# A nanobody against a bifunctional nuclease family protein

Our target is a bifunctional nuclease family protein from Spirosoma foliorum.

Target sequence: MVMGYFEAQAIAIEMNALKATRPLTFDLLQTLLLAGNFSVKEIVIDAIINQLFYATVVLQTMDGELELDTIPSDAFVIALKNKAPMYIYRSVLKAYQDLELNKS

Starting nanobody, numbered sequentially along the chain: DVQLVESGGGVVQPGGSLRLSCVASGYTGGIKSAGWYRQAPGKEREKVAHISSRGNINYADSAKGRFTISRDESKNTVYLQMNSLRPEDTAAYYCRARGPNRPHLYWGQGTLVTVSS

Predicted structure:
Amino acid sequence: MVMGYFEAQAIAIEMNALKATRPLTFDLLQTLLLAGNFSVKEIVIDAIINQLFYATVVLQTMDGELELDTIPSDAFVIALKNKAPMYIYRSVLKAYQDLELNKS
Amino acid sequence: DVQLVESGGGVVQPGGSLRLSCVASGYTGGIKSAGWYRQAPGKEREKVAHISSRGNINYADSAKGRFTISRDESKNTVYLQMNSLRPEDTAAYYCRARGPNRPHLYWGQGTLVTVSS
Repeated sequence: MVMGYFEAQAIAIEMNALKATRPLTFDLLQTLLLAGNFSVKEIVIDAIINQLFYATVVLQTMDGELELDTIPSDAFVIALKNKAPMYIYRSVLKAYQDLELNKS
Repeated sequence: DVQLVESGGGVVQPGGSLRLSCVASGYTGGIKSAGWYRQAPGKEREKVAHISSRGNINYADSAKGRFTISRDESKNTVYLQMNSLRPEDTAAYYCRARGPNRPHLYWGQGTLVTVSS
């Protein structure tokens, strides 16, 4: 059902390229996660719609798990800052591969 | 507050079919995402099927082609149609879902499926 992950080093390079534009926003997010005693369990790329990817962040809390809808760029930063695994569903990967083969 | 109640489990012969239902109560606005998990004795719980919040449907390799997940938003119900059942499908089956207004994922209490002659 869930396969693969993105190369952590490539994600780190992309984060460094964006660092000057977003540091306070993600620092605030990390502070909120800490204040709530949330940990990042995983990130999943779980849809492709109109050639755009979508992501879900799964958080672990004292009372169970939370599922947050987001986009891949934010999910990548969250996964890197929290050293969380990143997954993509095989069905999503297949749908992307089919779109690339039929690209006009 | 929010409850998920599974039903439709039972004893069935190999090759048979069962349809599991998961009814959500306490949600306003229906089910945003949902999945079916199973746990056989002595095994870890595993995801069998999932509908993401954006409507993407995913199956475990062991279920692909035999199981179909669906939902009826008007009834706050998620289904798992299980066909061509095998003894290795014997497990407690659990629904997991969330509603549209909160990110919390809830578990049902489970329904037992036994595949044996």

Every structure and effect we discuss comes from computer prediction, and none from measurement.

## 1. L105T

We begin in the binder's CDR3 with L105T, which is predicted to be harmful. Leucine lies against target E65 and E67 and makes a backbone hydrogen bond with E65. With threonine, the binder has no reliable placement, so perhaps this strand pairing needs the larger nonpolar side chain.

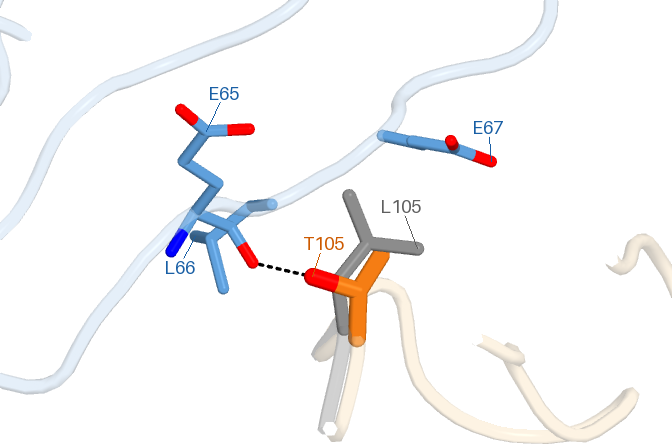
L105T near target E65, L66 and E67, with the old side chain in gray, the new one in orange and the target in blue. These views use one predicted model apiece and draw its polar contacts as dashes; only those that persist from model to model count as bonds in the text.

## 2. R54N and Y59E

Next come two CDR2 replacements, R54N and Y59E, and predicted binding is much weaker. R54 rests on target A47, I49 and Y54, while binder Y59 only grazes target M1. The new complex is too uncertain to read, and this candidate cannot separate the two effects.

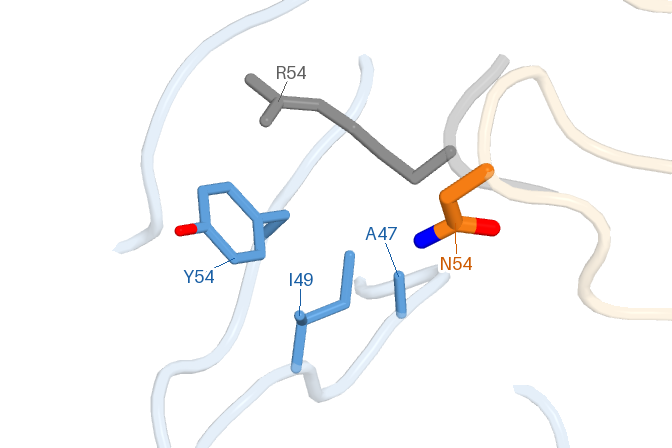
R54N, laid onto the earlier pose, near target A47, I49 and Y54.

## 3. R54V

With R54V alone, the modelled interaction gets weaker. No dependable pose emerges. Valine might seem suited to target A47, I49 and Y54, but it is short and branched, and may lack arginine's reach or miss its charge.

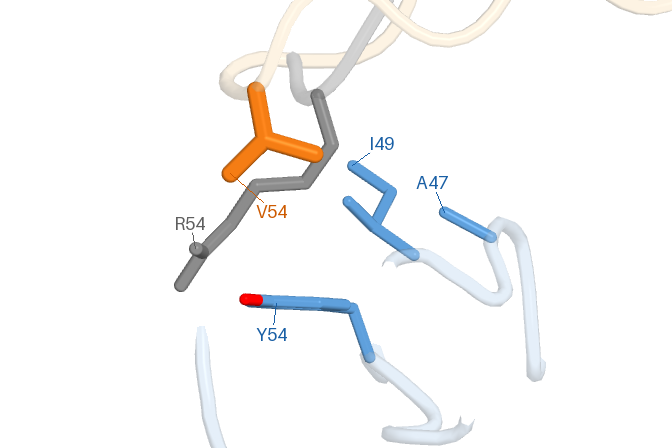
R54V beside target A47, I49 and Y54.

## 4. Y59R

Y59R, also in CDR2, is predicted to be deleterious, and the binder's position becomes uncertain. The tyrosine's faint contact with target M1 does not explain this. It may instead support the nanobody's own structure.

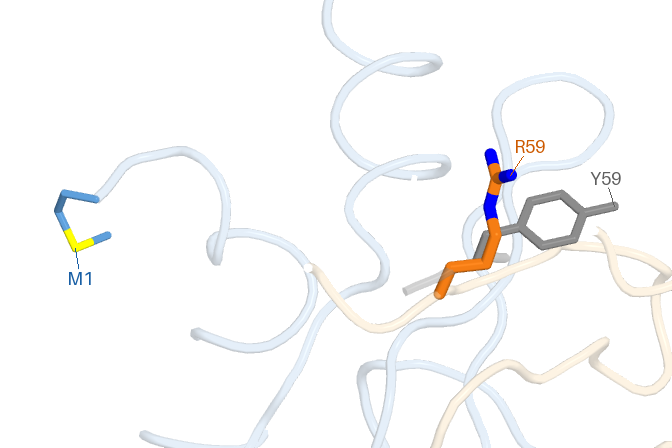
Y59R beside target M1.

## 5. R96K

Back in CDR3, R96K is predicted to be helpful, and it becomes the current lead. Lysine keeps the salt bridge to target E65 but gives up arginine's packing there, and it sits near the like charge of target K41. Binder K47 also loses contact with target M1. These contacts offer no clear reason for the gain.

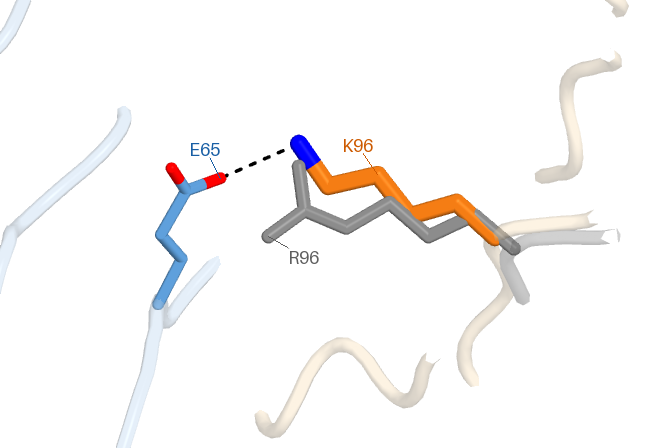
R96K beside target E65.

## 6. N58D

N58D in CDR2 is predicted to be neutral, so we keep the current lead. Aspartate stays against target Y89 and adds a salt bridge to target R90. Binder R54 gains one to target D46, but hydrogen bonds from binder K47 to Y89 and binder N56 to target S91 disappear. Gains and losses plausibly cancel.

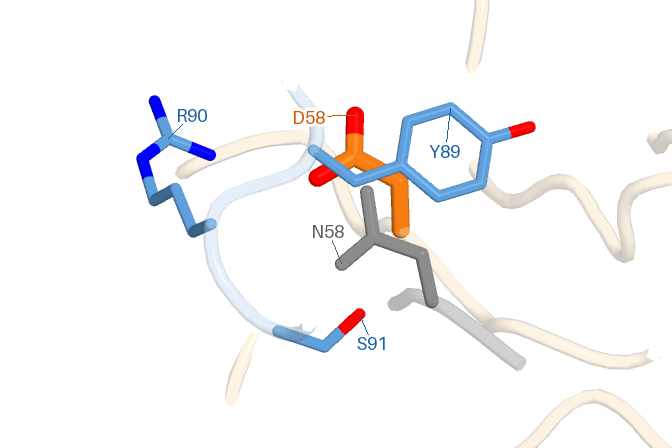
N58D near target Y89, R90 and S91.

## 7. S52N

With S52N in CDR2, predicted binding is weaker. Asparagine keeps serine's packing and backbone hydrogen bond at target D46, and even adds another bond there. However, binder K47 loses its bond to target Y89, binder H50 stops leaning on that ring, and binder K64 approaches the like-charged target R90. The larger side chain may shift its neighbors.

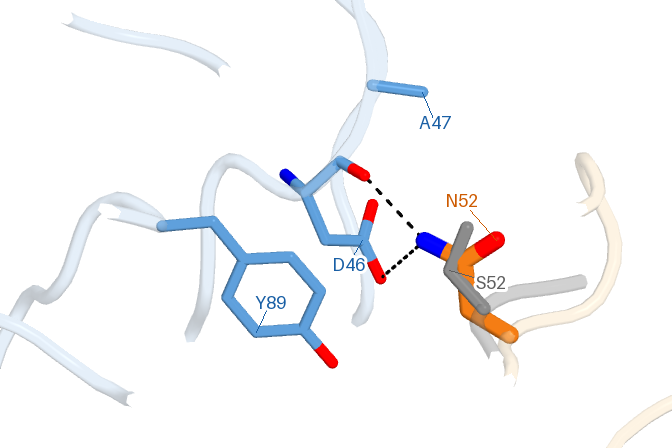
S52N near target D46, A47 and Y89.

## 8. N56W

N56W in CDR2 is predicted to be beneficial, and we carry it forward with K96. Asparagine touches target D46 and A47 and hydrogen-bonds to S91. Tryptophan does all that and also spreads across target I48, S91, V92 and A95. Its broad ring appears to fill a largely nonpolar patch between a strand and a helix.

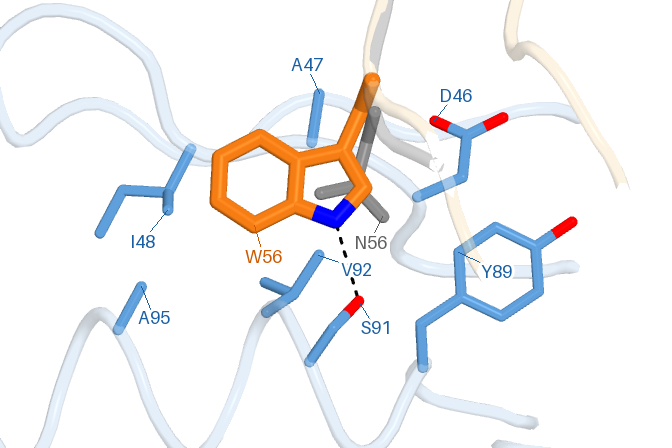
N56W among target D46, A47, I48, Y89, S91, V92 and A95.

## 9. P103Y

In CDR3, P103Y is predicted to be damaging. The backbone hydrogen bond with target E67 survives, but side-chain contact moves from target L66 to L68. Farther away, binder K47 loses its bond to target Y89, and binder N58 trades target S91 for the backbone of R90. Proline may help by holding the loop in shape.

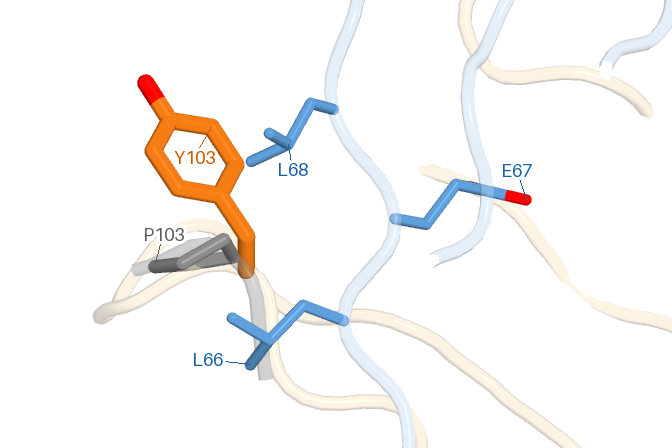
P103Y beside target L66, E67 and L68.

## 10. H50S and N58D

Now we pair H50S with N58D in CDR2, and the modelled interaction gets stronger. Both join the current lead.

Serine keeps histidine's hydrogen bond to target Y89 without pressing on the ring, which binder S52 and W56 now touch. D58 lies against target M1 and Y89 and bonds to the backbone of R90 instead of to S91. W56 likewise swaps its bond to S91 for one to the backbone of target I48.

A smaller residue at 50 may let CDR2 settle around Y89. Still, the earlier N58D candidate lacked W56, so we cannot credit either replacement alone.

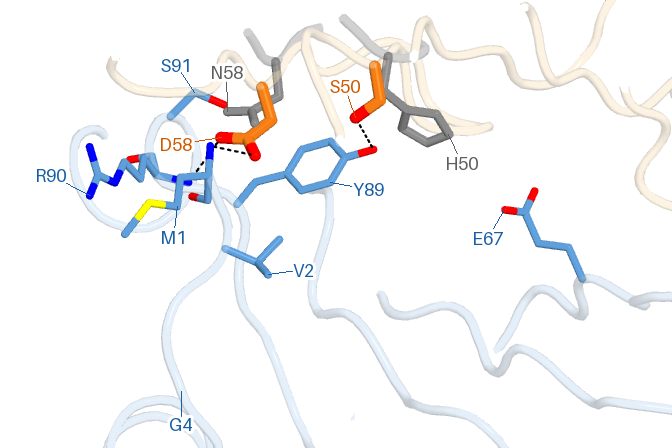
H50S and N58D near target M1, E67, Y89, R90 and S91.

## 11. R54Y

R54Y is predicted to be very harmful, and the binder no longer docks convincingly. A rigid, uncharged ring seems a poor substitute for arginine, whose flexible chain lies across target A47, I49 and Y54 with acidic D46 and D69 nearby.

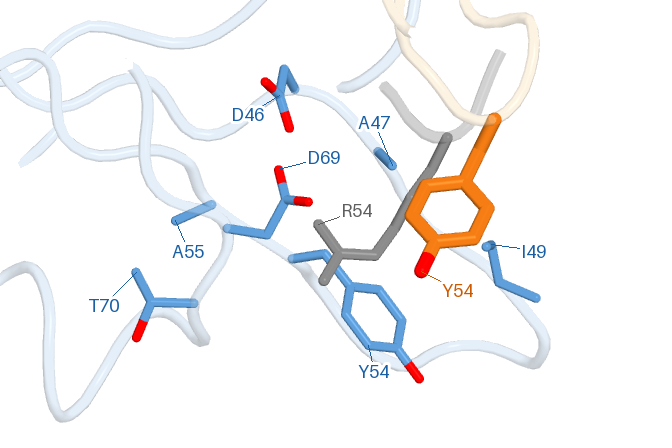
R54Y, laid onto the earlier pose, near target D46, A47, I49, Y54 and D69.

## 12. H104R

H104R in CDR3 is predicted to be tolerated, with no real change, and the current lead stays. Arginine keeps histidine's contact with target L66 and reaches target D63, hydrogen-bonding to its backbone. That extra contact may be too exposed to add much.

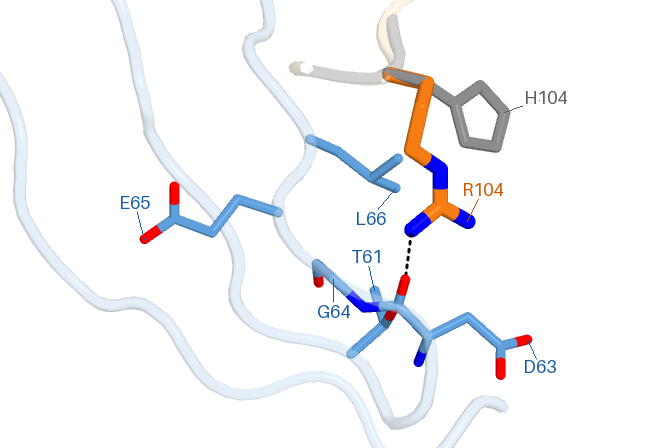
H104R near target D63, E65 and L66.

## 13. I57W and P103V

Combine I57W in CDR2 with P103V in CDR3, and predicted binding is weaker. Tryptophan keeps the backbone hydrogen bond to target S91 and adds packing there. Valine reproduces proline's contacts with target L66, E67 and L68. Binder K96 gains a salt bridge to target E65 but nears target K41. The contacts leave the loss unexplained, and either replacement could be responsible.

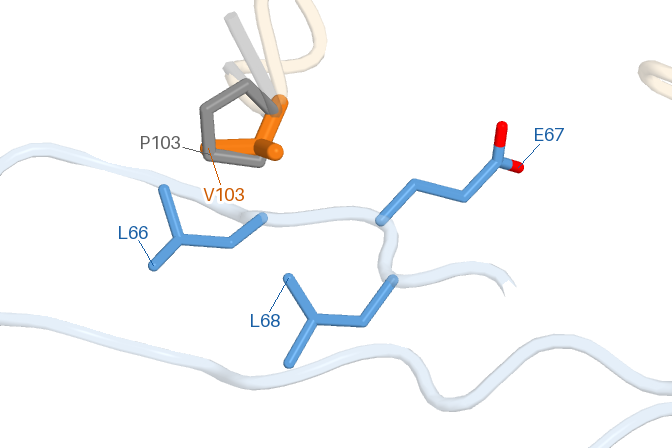
P103V beside target L66, E67 and L68.

## 14. S33T

S33T in CDR1 is predicted to be strongly deleterious. Threonine keeps the hydrogen bond to target E67 and also presses against it. Meanwhile, binder W56 loses its bond to target I48, and binder P103 loses contact with target L68. One added methyl group may be enough to crowd this spot and displace both loops.

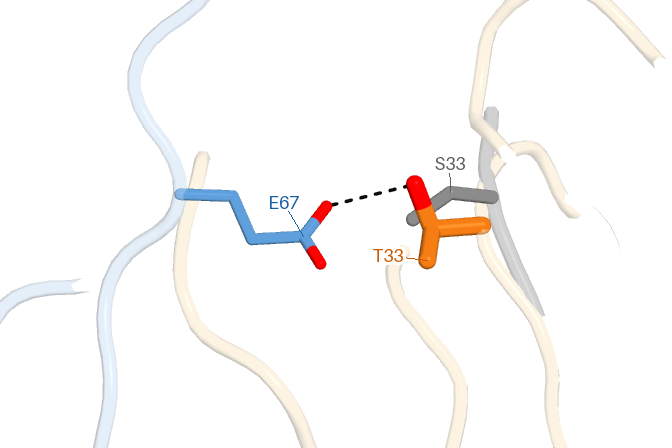
S33T beside target E67.

## 15. R54Y and H104R

With R54Y and H104R together, the modelled interaction gets much weaker. We have no trustworthy pose to compare with R54 on target A47, I49 and Y54, or H104 on target L66. Since we have seen each replacement alone on this same lead, R54Y is the likely cause.

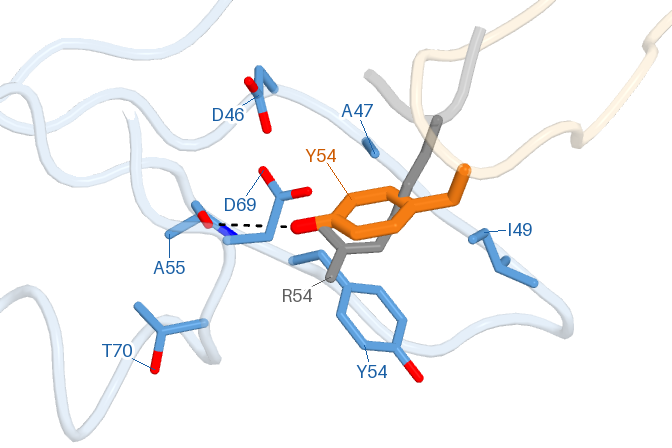
R54Y near target D46, A47, I49, Y54 and D69.

## 16. S52N and I57W

The CDR2 pair S52N and I57W is predicted to be damaging. W57 again adds contact with target S91. N52 keeps its bond to the backbone of target D46 but loses serine's packing on D46 and Y89. Hydrogen bonds from binder S53 to target D69 and binder W56 to target I48 also go. This fits the earlier S52N result, though I57W may contribute.

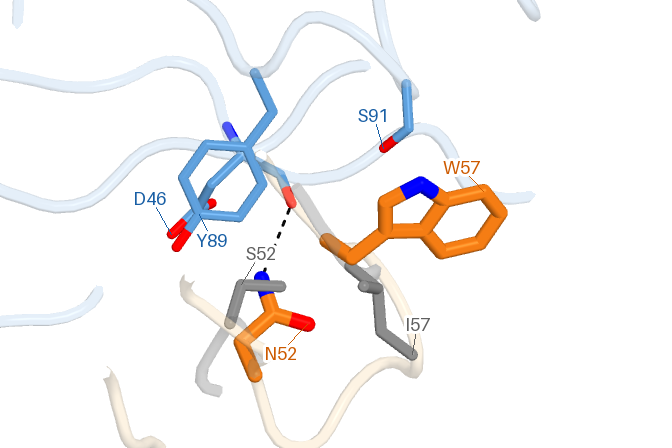
S52N and I57W near target D46, Y89 and S91.

## 17. R98L

For R98L in CDR3, predicted binding is far weaker. Arginine forms salt bridges with target E67 and D69, whereas leucine merely brushes E67. Binder R54 picks up a salt bridge to D69, and binder S53 switches from D69 to E67, apparently without compensating. This acidic pair seems to need a positive partner at 98.

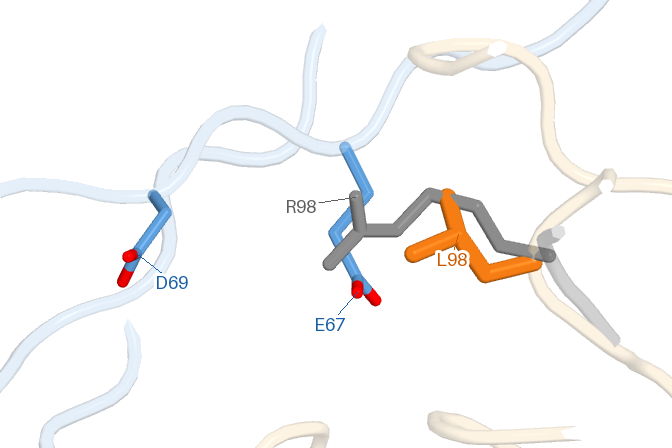
R98L beside target E67 and D69.

## 18. G30S and R54Y

G30S in CDR1 with R54Y in CDR2 is predicted to be highly deleterious. G30 has no steady target contact, R54 covers target A47, I49 and Y54, and the new complex is poorly defined. R54Y alone could account for this, so we learn little about G30S.

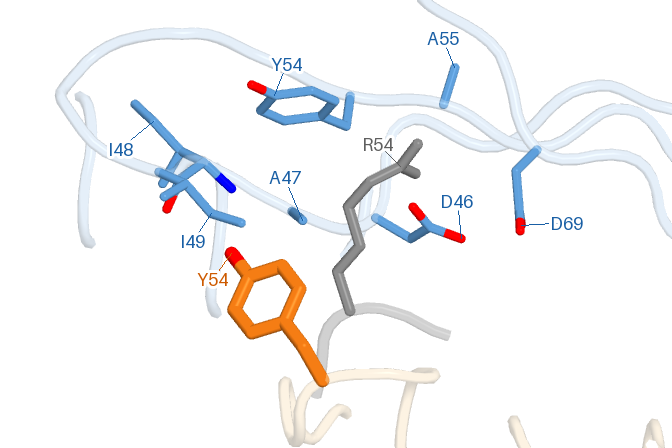
R54Y, laid onto the earlier pose, near target D46, A47, I49, Y54 and D69.

## What this target wants from a binder

Our best design carries H50S, N56W, N58D and R96K. Its predicted binding is much stronger than the starting nanobody's, and its interface is modelled with confidence.

Final sequence: DVQLVESGGGVVQPGGSLRLSCVASGYTGGIKSAGWYRQAPGKEREKVASISSRGWIDYADSAKGRFTISRDESKNTVYLQMNSLRPEDTAAYYCKARGPNRPHLYWGQGTLVTVSS

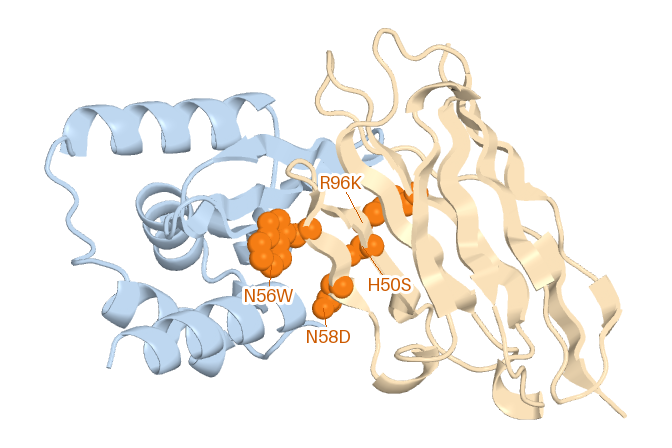
The final complex, with the target in pale blue, the binder in pale orange and side chains that differ from the start as orange spheres.

In the binder's CDR2, the predictions favor a large aromatic, W56, on the patch around target I48, V92 and A95, and a long arginine, R54, across target A47, I49 and Y54. Around target Y89 and R90, they favor small S52 and the pairing of S50 with D58, while framework D61 supplies a salt bridge to R90.

Along the target's E65 to D69 strand, they favor positive R98 facing E67 and D69, with binder S33 and S53 providing hydrogen bonds. P103 and L105 combine backbone pairing with nonpolar packing. Lysine is preferred to arginine at 96, though it has no steady contact in the final model, and 104 accepts histidine or arginine.

The predictions argue against replacing R54 or R98, enlarging S33 or S52, and putting tyrosine at 103, threonine at 105 or arginine at 59. An added contact does not ensure stronger predicted binding, so we should always check what happens to the contacts around it.